Mutations at the interface of a nanobody with a DUF2199 protein

The chosen site on the DUF2199 domain-containing protein from Halobacteria posed a problem of mixed chemistry: aromatic and aliphatic side chains lay among polar ones on its strands, beside loops carrying both charges. A binder had to cover the nonpolar surface without leaving buried polar groups unpaired. All structures and binding effects described here were computed, not measured.

Target sequence: MVVFLANRANLQSKRLHDRIQNRLSGEFDNVRRRRAEPREAGPYRVVAEVDPRQFLDDDEYPVTSARVEIGFQLQTGDPYEYYWFNWIEPERSLLVGWHQDDTHDDLGPVHLQVNDCATSAAHEPAQFIDSHPLDVIERRFTSLRDVILTVEWEQGRPVGLDS

Starting nanobody sequence: QVQLQESGGGLVQPGGSLRLSCAASGSIDSIFSMGWYRQAPGKQRELVAAIGVAGVTYYADSVKGRFTISRDNAKNTVYLQMNSLKPEDTAVYYCTAILAPFLRTYWGQGTQVTVSS

Predicted starting complex, target first:
Amino acid sequence: MVVFLANRANLQSKRLHDRIQNRLSGEFDNVRRRRAEPREAGPYRVVAEVDPRQFLDDDEYPVTSARVEIGFQLQTGDPYEYYWFNWIEPERSLLVGWHQDDTHDDLGPVHLQVNDCATSAAHEPAQFIDSHPLDVIERRFTSLRDVILTVEWEQGRPVGLDS
Amino acid sequence: QVQLQESGGGLVQPGGSLRLSCAASGSIDSIFSMGWYRQAPGKQRELVAAIGVAGVTYYADSVKGRFTISRDNAKNTVYLQMNSLKPEDTAVYYCTAILAPFLRTYWGQGTQVTVSS
Repeated sequence: MVVFLANRANLQSKRLHDRIQNRLSGEFDNVRRRRAEPREAGPYRVVAEVDPRQFLDDDEYPVTSARVEIGFQLQTGDPYEYYWFNWIEPERSLLVGWHQDDTHDDLGPVHLQVNDCATSAAHEPAQFIDSHPLDVIERRFTSLRDVILTVEWEQGRPVGLDS
Repeated sequence: QVQLQESGGGLVQPGGSLRLSCAASGSIDSIFSMGWYRQAPGKQRELVAAIGVAGVTYYADSVKGRFTISRDNAKNTVYLQMNSLKPEDTAVYYCTAILAPFLRTYWGQGTQVTVSS
């Protein structure tokens, strides 16, 4: 595996998250940079409040509120930057997102995860993107609508991803 | 980081009721869901019930119809109402919180529930 170390030089967490906020503000009306919680998730997160019916162009989508939450952990001491990129629908307890971390070594450096309020419904390997963090975010954002629409549902609970 | 403070355990006769409470403090804005696990002596911990921030619930089959999980968002507190208690419900009950973004589980210290004739 090739780690793209040149993209780590001169990265500053606040400036990176400000640029992520600016990128999402071109798409969504309510985008904020906030402190990350818990502390291990970085110092910052970017939160966008989203109308899923507008975003997915589906007036019959079952919920009316969602969030996109994104954060990068710079200077982790690992060979690549950790990040998370989550789509969250509180009204039906859905979280689906990409997590680049060390918690699922058997899936590689990054995985796609689906949760309901009780358990993880799916973990799948995802392609590692060896690029500048802003390029990573852009590529995940481009895939986001398709990922949301691949979530499988049984009796109102997310149970996996359509493969 | 989140802190979870449990209360409400105790000794009760079969057929009786108890209500467990768990108050969350700290990084509460990151909470994706809260719930209860239990662990009887010599057994693995098992999920009992969970509740999302908007009120979506889950129950283990062994407690459906007898236990009810609820949430008071203003107090960041979850409750487990346990009715029709049986000796097999005897366990240490642990409050849990699952926090975004990585969905890590945080645990309370546990409260003993004993159902004994």

Numbering ran sequentially along each chain, without an antibody scheme. Each mutant was built on and compared with the baseline, the best design up to that point. All mutations were on the binder.

1. Glutamate was put in place of Ser30, isoleucine in place of Ala54 and glutamine in place of Pro101. Ser30 had hydrogen-bonded to the target's Glu37 backbone, while Pro101 lay against target Ala41 and Trp84, its backbone bonding to Asn86 and His99. Predicted binding was far down on the baseline. No reliable pose emerged, leaving the cause unresolved.

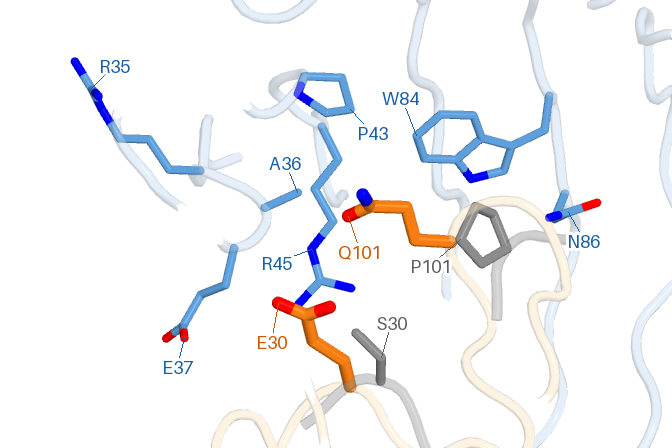
Glutamine at 101 and glutamate at 30 near target Glu37, Trp84 and Asn86, with old side chains gray, new ones orange and target residues blue. Dashes in these pictures mark polar contacts in a single prediction; the description keeps to bonds found in a majority of the models.

2. This mutant had aspartate in place of Ser27, which had touched target Glu37, and leucine in place of Val56, which had touched target Arg92 and Ser93. Its modelled affinity fell. Asp27 set a negative charge beside Glu37, and Leu56 kept only the Arg92 contact. Repulsion or poorer packing may have contributed.

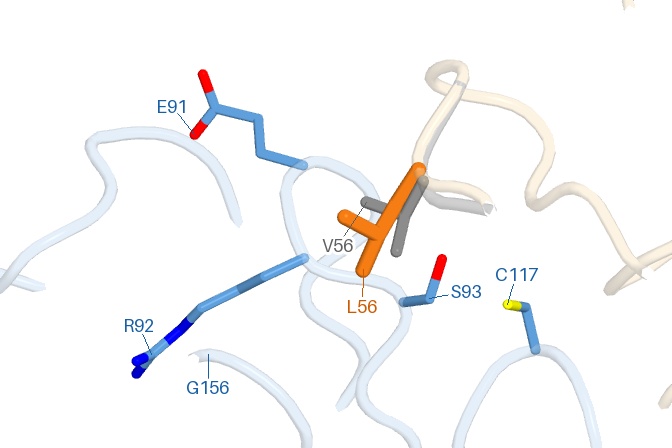
Leucine in place of Val56, with target Arg92, Ser93 and Gly156.

3. Histidine stood in place of Ser27, valine in place of Ala54 and tryptophan in place of Pro101. Ala54 had only grazed target Pro90 and Glu91, whereas Pro101 had rested on target Trp84. Computed affinity decreased. His27 stayed against target Glu37, Val54 packed more fully, and Trp101 reached target residues including Arg45 and Glu69. The backbone hydrogen bonds to target Asn86 and His99 disappeared, however, perhaps outweighing the added packing.

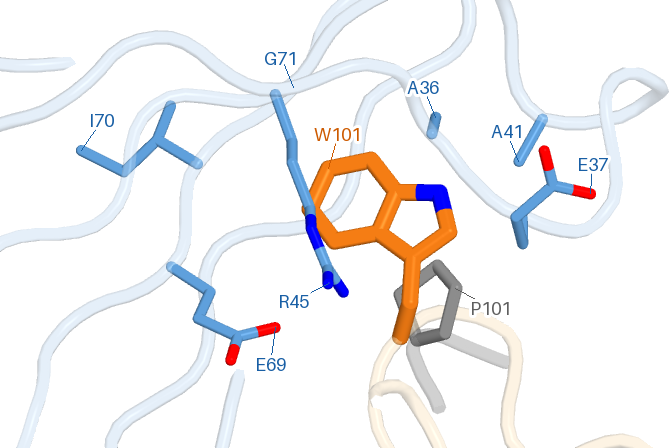
Tryptophan in place of Pro101, with target Ala36, Arg45 and Glu69.

4. The mutations were asparagine in place of Phe32, serine in place of Gly52 and phenylalanine in place of Tyr58. Phe32 had covered target Ser93, Leu94, Leu95 and Asp116, and Gly52 had skirted target Ser93 and Cys117. The set appeared highly detrimental to predicted binding. The binder could not be placed confidently; possibly a small amide could not replace the ring's nonpolar surface.

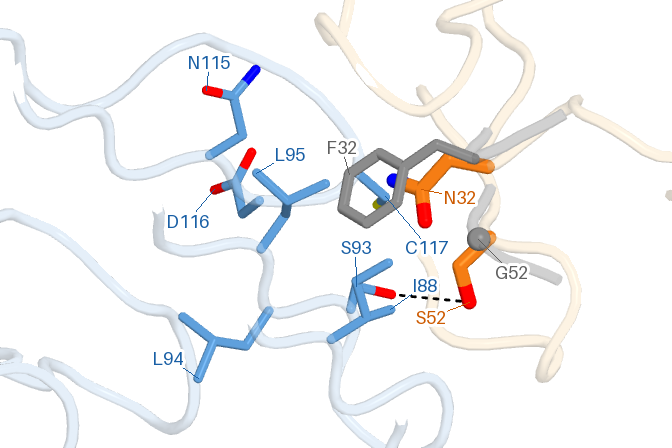
Asparagine at 32 and serine at 52, with target Ser93, Leu95 and Cys117.

5. Leucine in place of Phe32 came with isoleucine in place of Leu99 and asparagine in place of Pro101. Leu99 had merely brushed target Pro38, while the other two had packed against the target's strands. Binding was predicted to be sharply down. There was no dependable pose, and removing both rings together was a plausible cause.

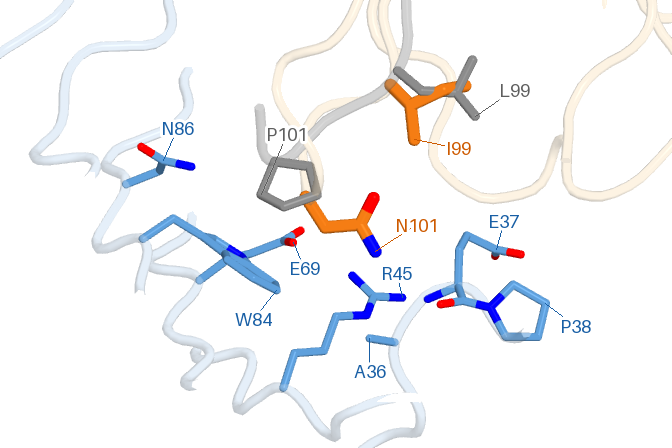
Asparagine at 101 and isoleucine at 99, with target Pro38, Trp84 and Asn86.

6. This mutant carried phenylalanine in place of both Tyr58 and Leu103, and asparagine in place of the peripheral Tyr106. Tyr58 had touched target Ala118 and Arg157, and Leu103 target Leu95, Gln113 and Asn115. Expected affinity fell. Phe58 kept its partners and Asn106 had none, while Phe103 retained only Asn115, suggesting that a flat ring fitted there less well than branched leucine.

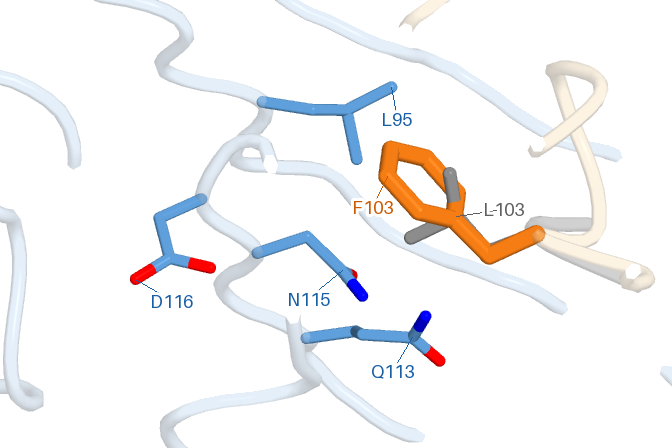
Phenylalanine in place of Leu103, with target Leu95, Gln113 and Asn115.

7. CDR3 received threonine in place of Leu99, glycine in place of Leu103 and proline in place of Tyr106. Only Leu103, beside target Leu95, had made substantial contact. Modelled affinity decreased greatly. No convincing pose was found; glycine removed a packing side chain, and it or proline could have altered the loop's shape.

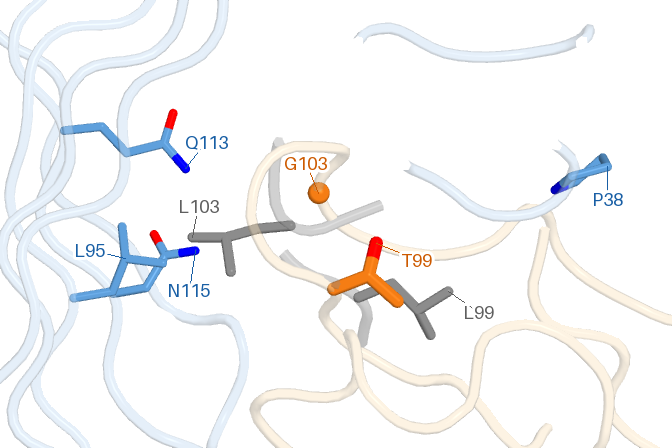
Glycine at 103 and threonine at 99, with target Pro38, Leu95 and Gln113.

8. Alanine was put in place of both Ser27, which had touched target Glu37, and Leu99, which had grazed target Pro38. The pair appeared detrimental to computed binding. Neither alanine held a steady contact, so small losses at the rim may have added up.

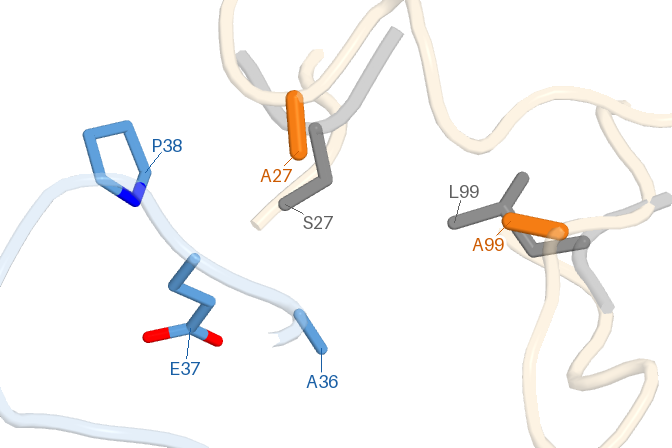
Alanines at 27 and 99, with target Ala36, Glu37 and Pro38.

9. Lysine stood in place of Val56, a neighbor of target Arg92 and Ser93, and tyrosine in place of Phe102, which had touched target Ala41, Trp84, His99 and Asp101. Predicted binding was up, and this mutant became the baseline. Both residues kept their packing and added a hydrogen bond, Lys56 to the backbone of target Gly156 and Tyr102 to target Gln73. Either could have supplied the gain.

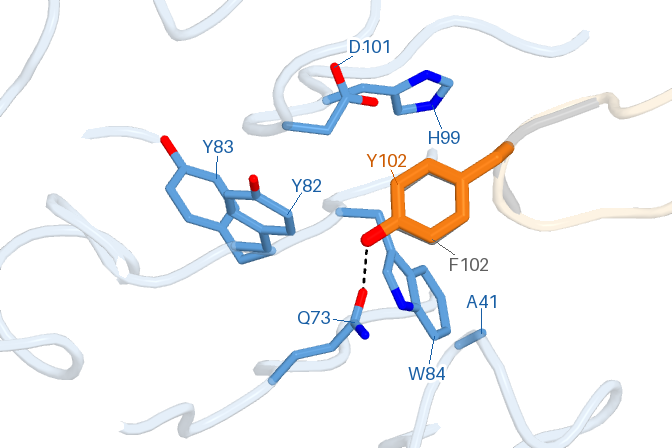
Tyrosine in place of Phe102, with target Gln73, Trp84 and His99.

10. The mutations were threonine in place of Ile51, which had brushed target Cys117, and proline in place of Leu99, by then without steady contact. Modelled affinity fell steeply. No reliable pose remained. Such sparse contacts did not explain the loss, although proline might have distorted CDR3.

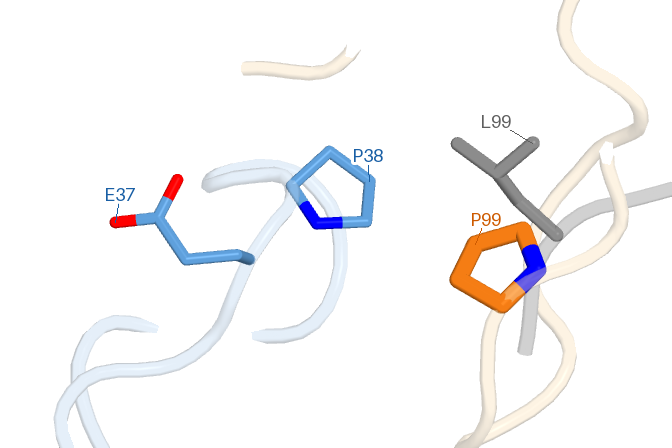
Proline in place of Leu99, with target Glu37 and Pro38.

11. Aspartate in place of Ala54 accompanied arginine in place of Tyr102 and isoleucine in place of Leu103. Their respective target partners had included Pro90, Trp84 and Leu95. Computed affinity decreased greatly. The pose was uncertain, but a carboxylate near target Glu91, the missing aromatic ring or the altered branching could each have interfered.

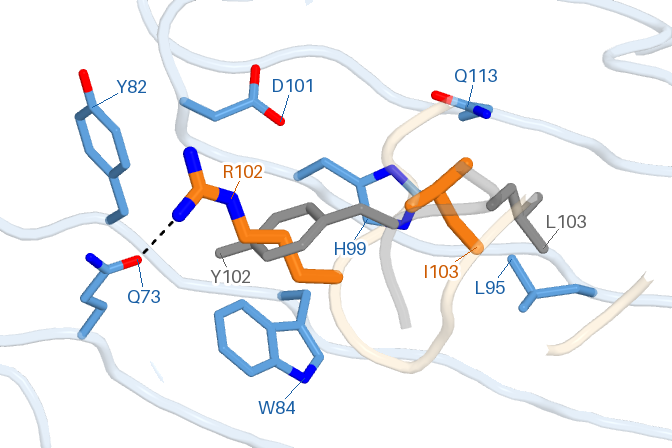
Arginine at 102 and isoleucine at 103, with target Trp84, Leu95 and His99.

12. This mutant had histidine in place of Phe32, phenylalanine in place of Tyr58 and asparagine in place of Arg104. Phe32 had covered target Leu94 and Leu95, while Arg104 had scarcely reached target Thr103. The combination appeared strongly detrimental to predicted binding. No pose could be trusted, though a more polar ring may have suited the leucines poorly.

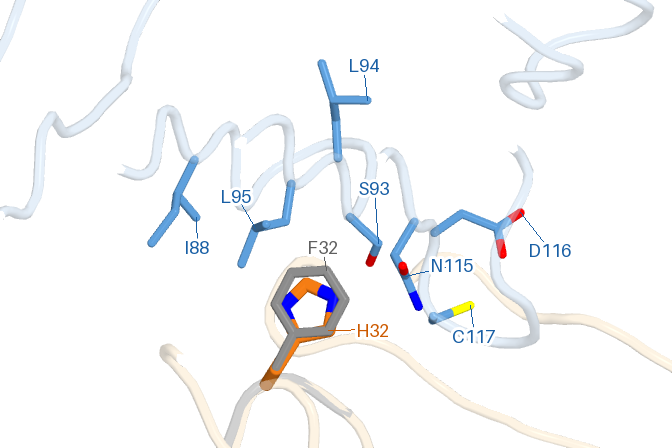
Histidine in place of Phe32, overlaid on the baseline pose, with target Leu94, Leu95 and Asp116.

13. Threonine was put in place of both Ile28 and Val53, neither in steady contact, and phenylalanine in place of Tyr102, which had hydrogen-bonded to target Gln73. Expected binding was up, and all three mutations entered the baseline. Phe102 kept target Trp84, His99 and Asp101, Thr53 grazed target Pro90, and Thr28 stayed clear. These contacts did not account for the gain, but the Gln73 bond seemed dispensable.

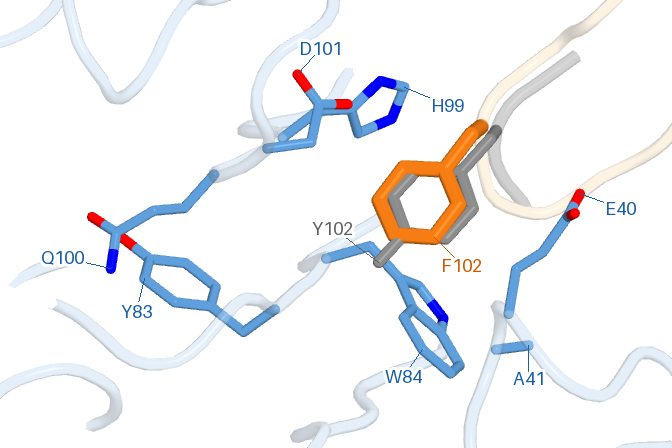
Phenylalanine in place of Tyr102, with target Trp84, His99 and Asp101.

14. Tryptophan stood in place of Lys56, tyrosine in place of Leu103 and histidine in place of Tyr106. Lys56 had bonded to target Gly156, and Leu103 had sat among target Leu95, His99, Gln113 and Asn115. Predicted affinity fell sharply. The pose shifted: Trp56 added target Cys117 and Arg157 but lost the hydrogen bond, Tyr103 bonded to target Glu69, and binder Phe32 left target Leu94 and Asp116. The bulkier side chains may have pushed the binder out of register.

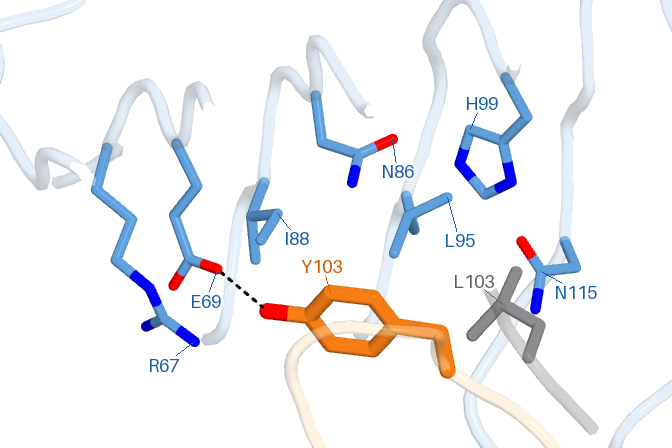
Tyrosine in place of Leu103, with target Glu69, Ile88 and Leu95.

15. The mutations were leucine in place of Ser30, phenylalanine in place of Tyr58 and aspartate in place of Leu99. Ser30 by then only grazed target Glu37 and Pro38, and Tyr58 lay against target Ala118 and Arg157. Modelled affinity increased, and all three were carried forward. Leu30 packed against target Ala36 and Arg45, Phe58 kept its partners, and Asp99 made no steady contact. Binder Asp29 gained a salt bridge to target Arg45, and binder Ala100 a backbone hydrogen bond to target Asn86. Better seating of CDR1 and CDR3 was a likely reason, though no mutation was isolated.

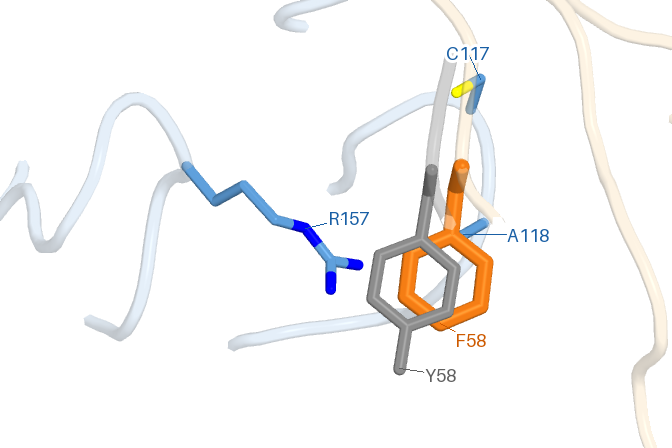
Phenylalanine in place of Tyr58, with target Cys117, Ala118 and Arg157.

16. This mutant carried leucine in place of Ile51 and valine in place of Thr53, which had lightly touched target Cys117 and Pro90, respectively. The pair appeared highly detrimental to computed binding. No dependable pose resulted, and the slight earlier contacts offered no explanation.

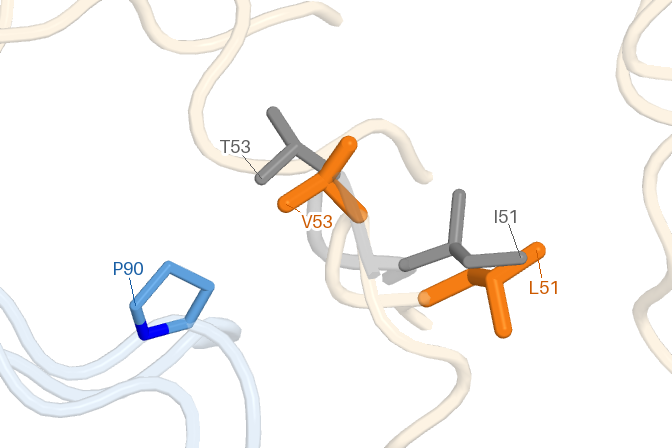
Leucine at 51 and valine at 53, with target Pro90.

17. Isoleucine in place of Lys56 came with threonine in place of Pro101 and glycine in place of Phe102. Lys56 had bonded to target Gly156, and both CDR3 rings had met target Trp84, with Phe102 also reaching Tyr82 and Tyr83. Predicted binding was far down. The binder had no settled pose, plausibly because the rings facing this aromatic patch were gone.

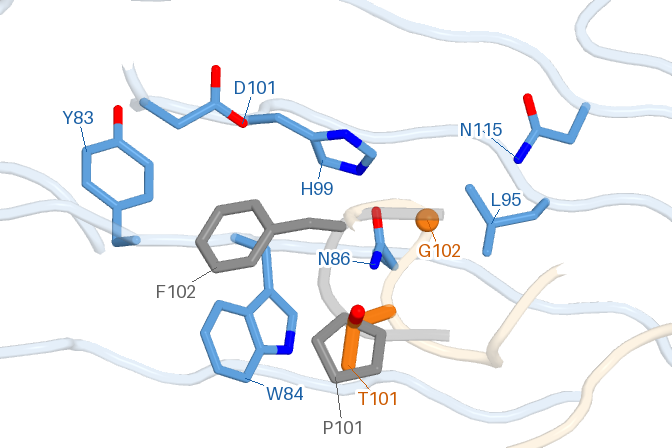
Glycine at 102 and threonine at 101, with target Tyr83, Trp84 and His99.

The best design was mutant 15, predicted to bind far better than the starting nanobody. It differed from the start by Thr28, Leu30, Thr53, Lys56, Phe58 and Asp99.

Final sequence: QVQLQESGGGLVQPGGSLRLSCAASGSTDLIFSMGWYRQAPGKQRELVAAIGTAGKTFYADSVKGRFTISRDNAKNTVYLQMNSLKPEDTAVYYCTAIDAPFLRTYWGQGTQVTVSS

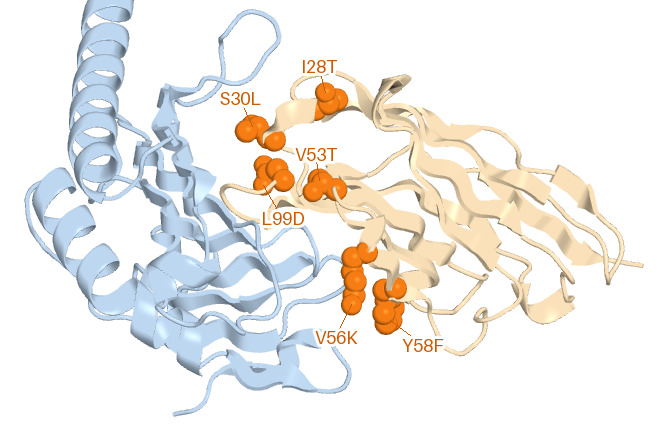
The final complex, with the target pale blue, the binder pale orange and side chains that differ from the start as orange spheres.

The predictions favored a closely fitted nonpolar core on the binder: Phe32 over target Leu94 and Leu95, Pro101 and a phenylalanine or tyrosine at 102 against target Trp84, and Leu103 beside target Leu95 and Gln113. Hydrogen bonds from the CDR3 backbone to target Asn86 and His99, and from binder Ser33 to target Cys117, accompanied this packing. Around the core, the preferred design set Asp29 and Leu30 against target Arg45, Lys56 within bonding reach of target Gly156, and an aromatic ring at 58 against target Ala118 and Arg157.

The predictions disfavored every combination that replaced binder Phe32, Ile51, Pro101 or Leu103, and one that put aspartate at 27 beside target Glu37. Because mutations always came in groups, these preferences remained inferences. Overall, the models favored adding contacts around an intact core over introducing bulk that displaced existing hydrogen bonds.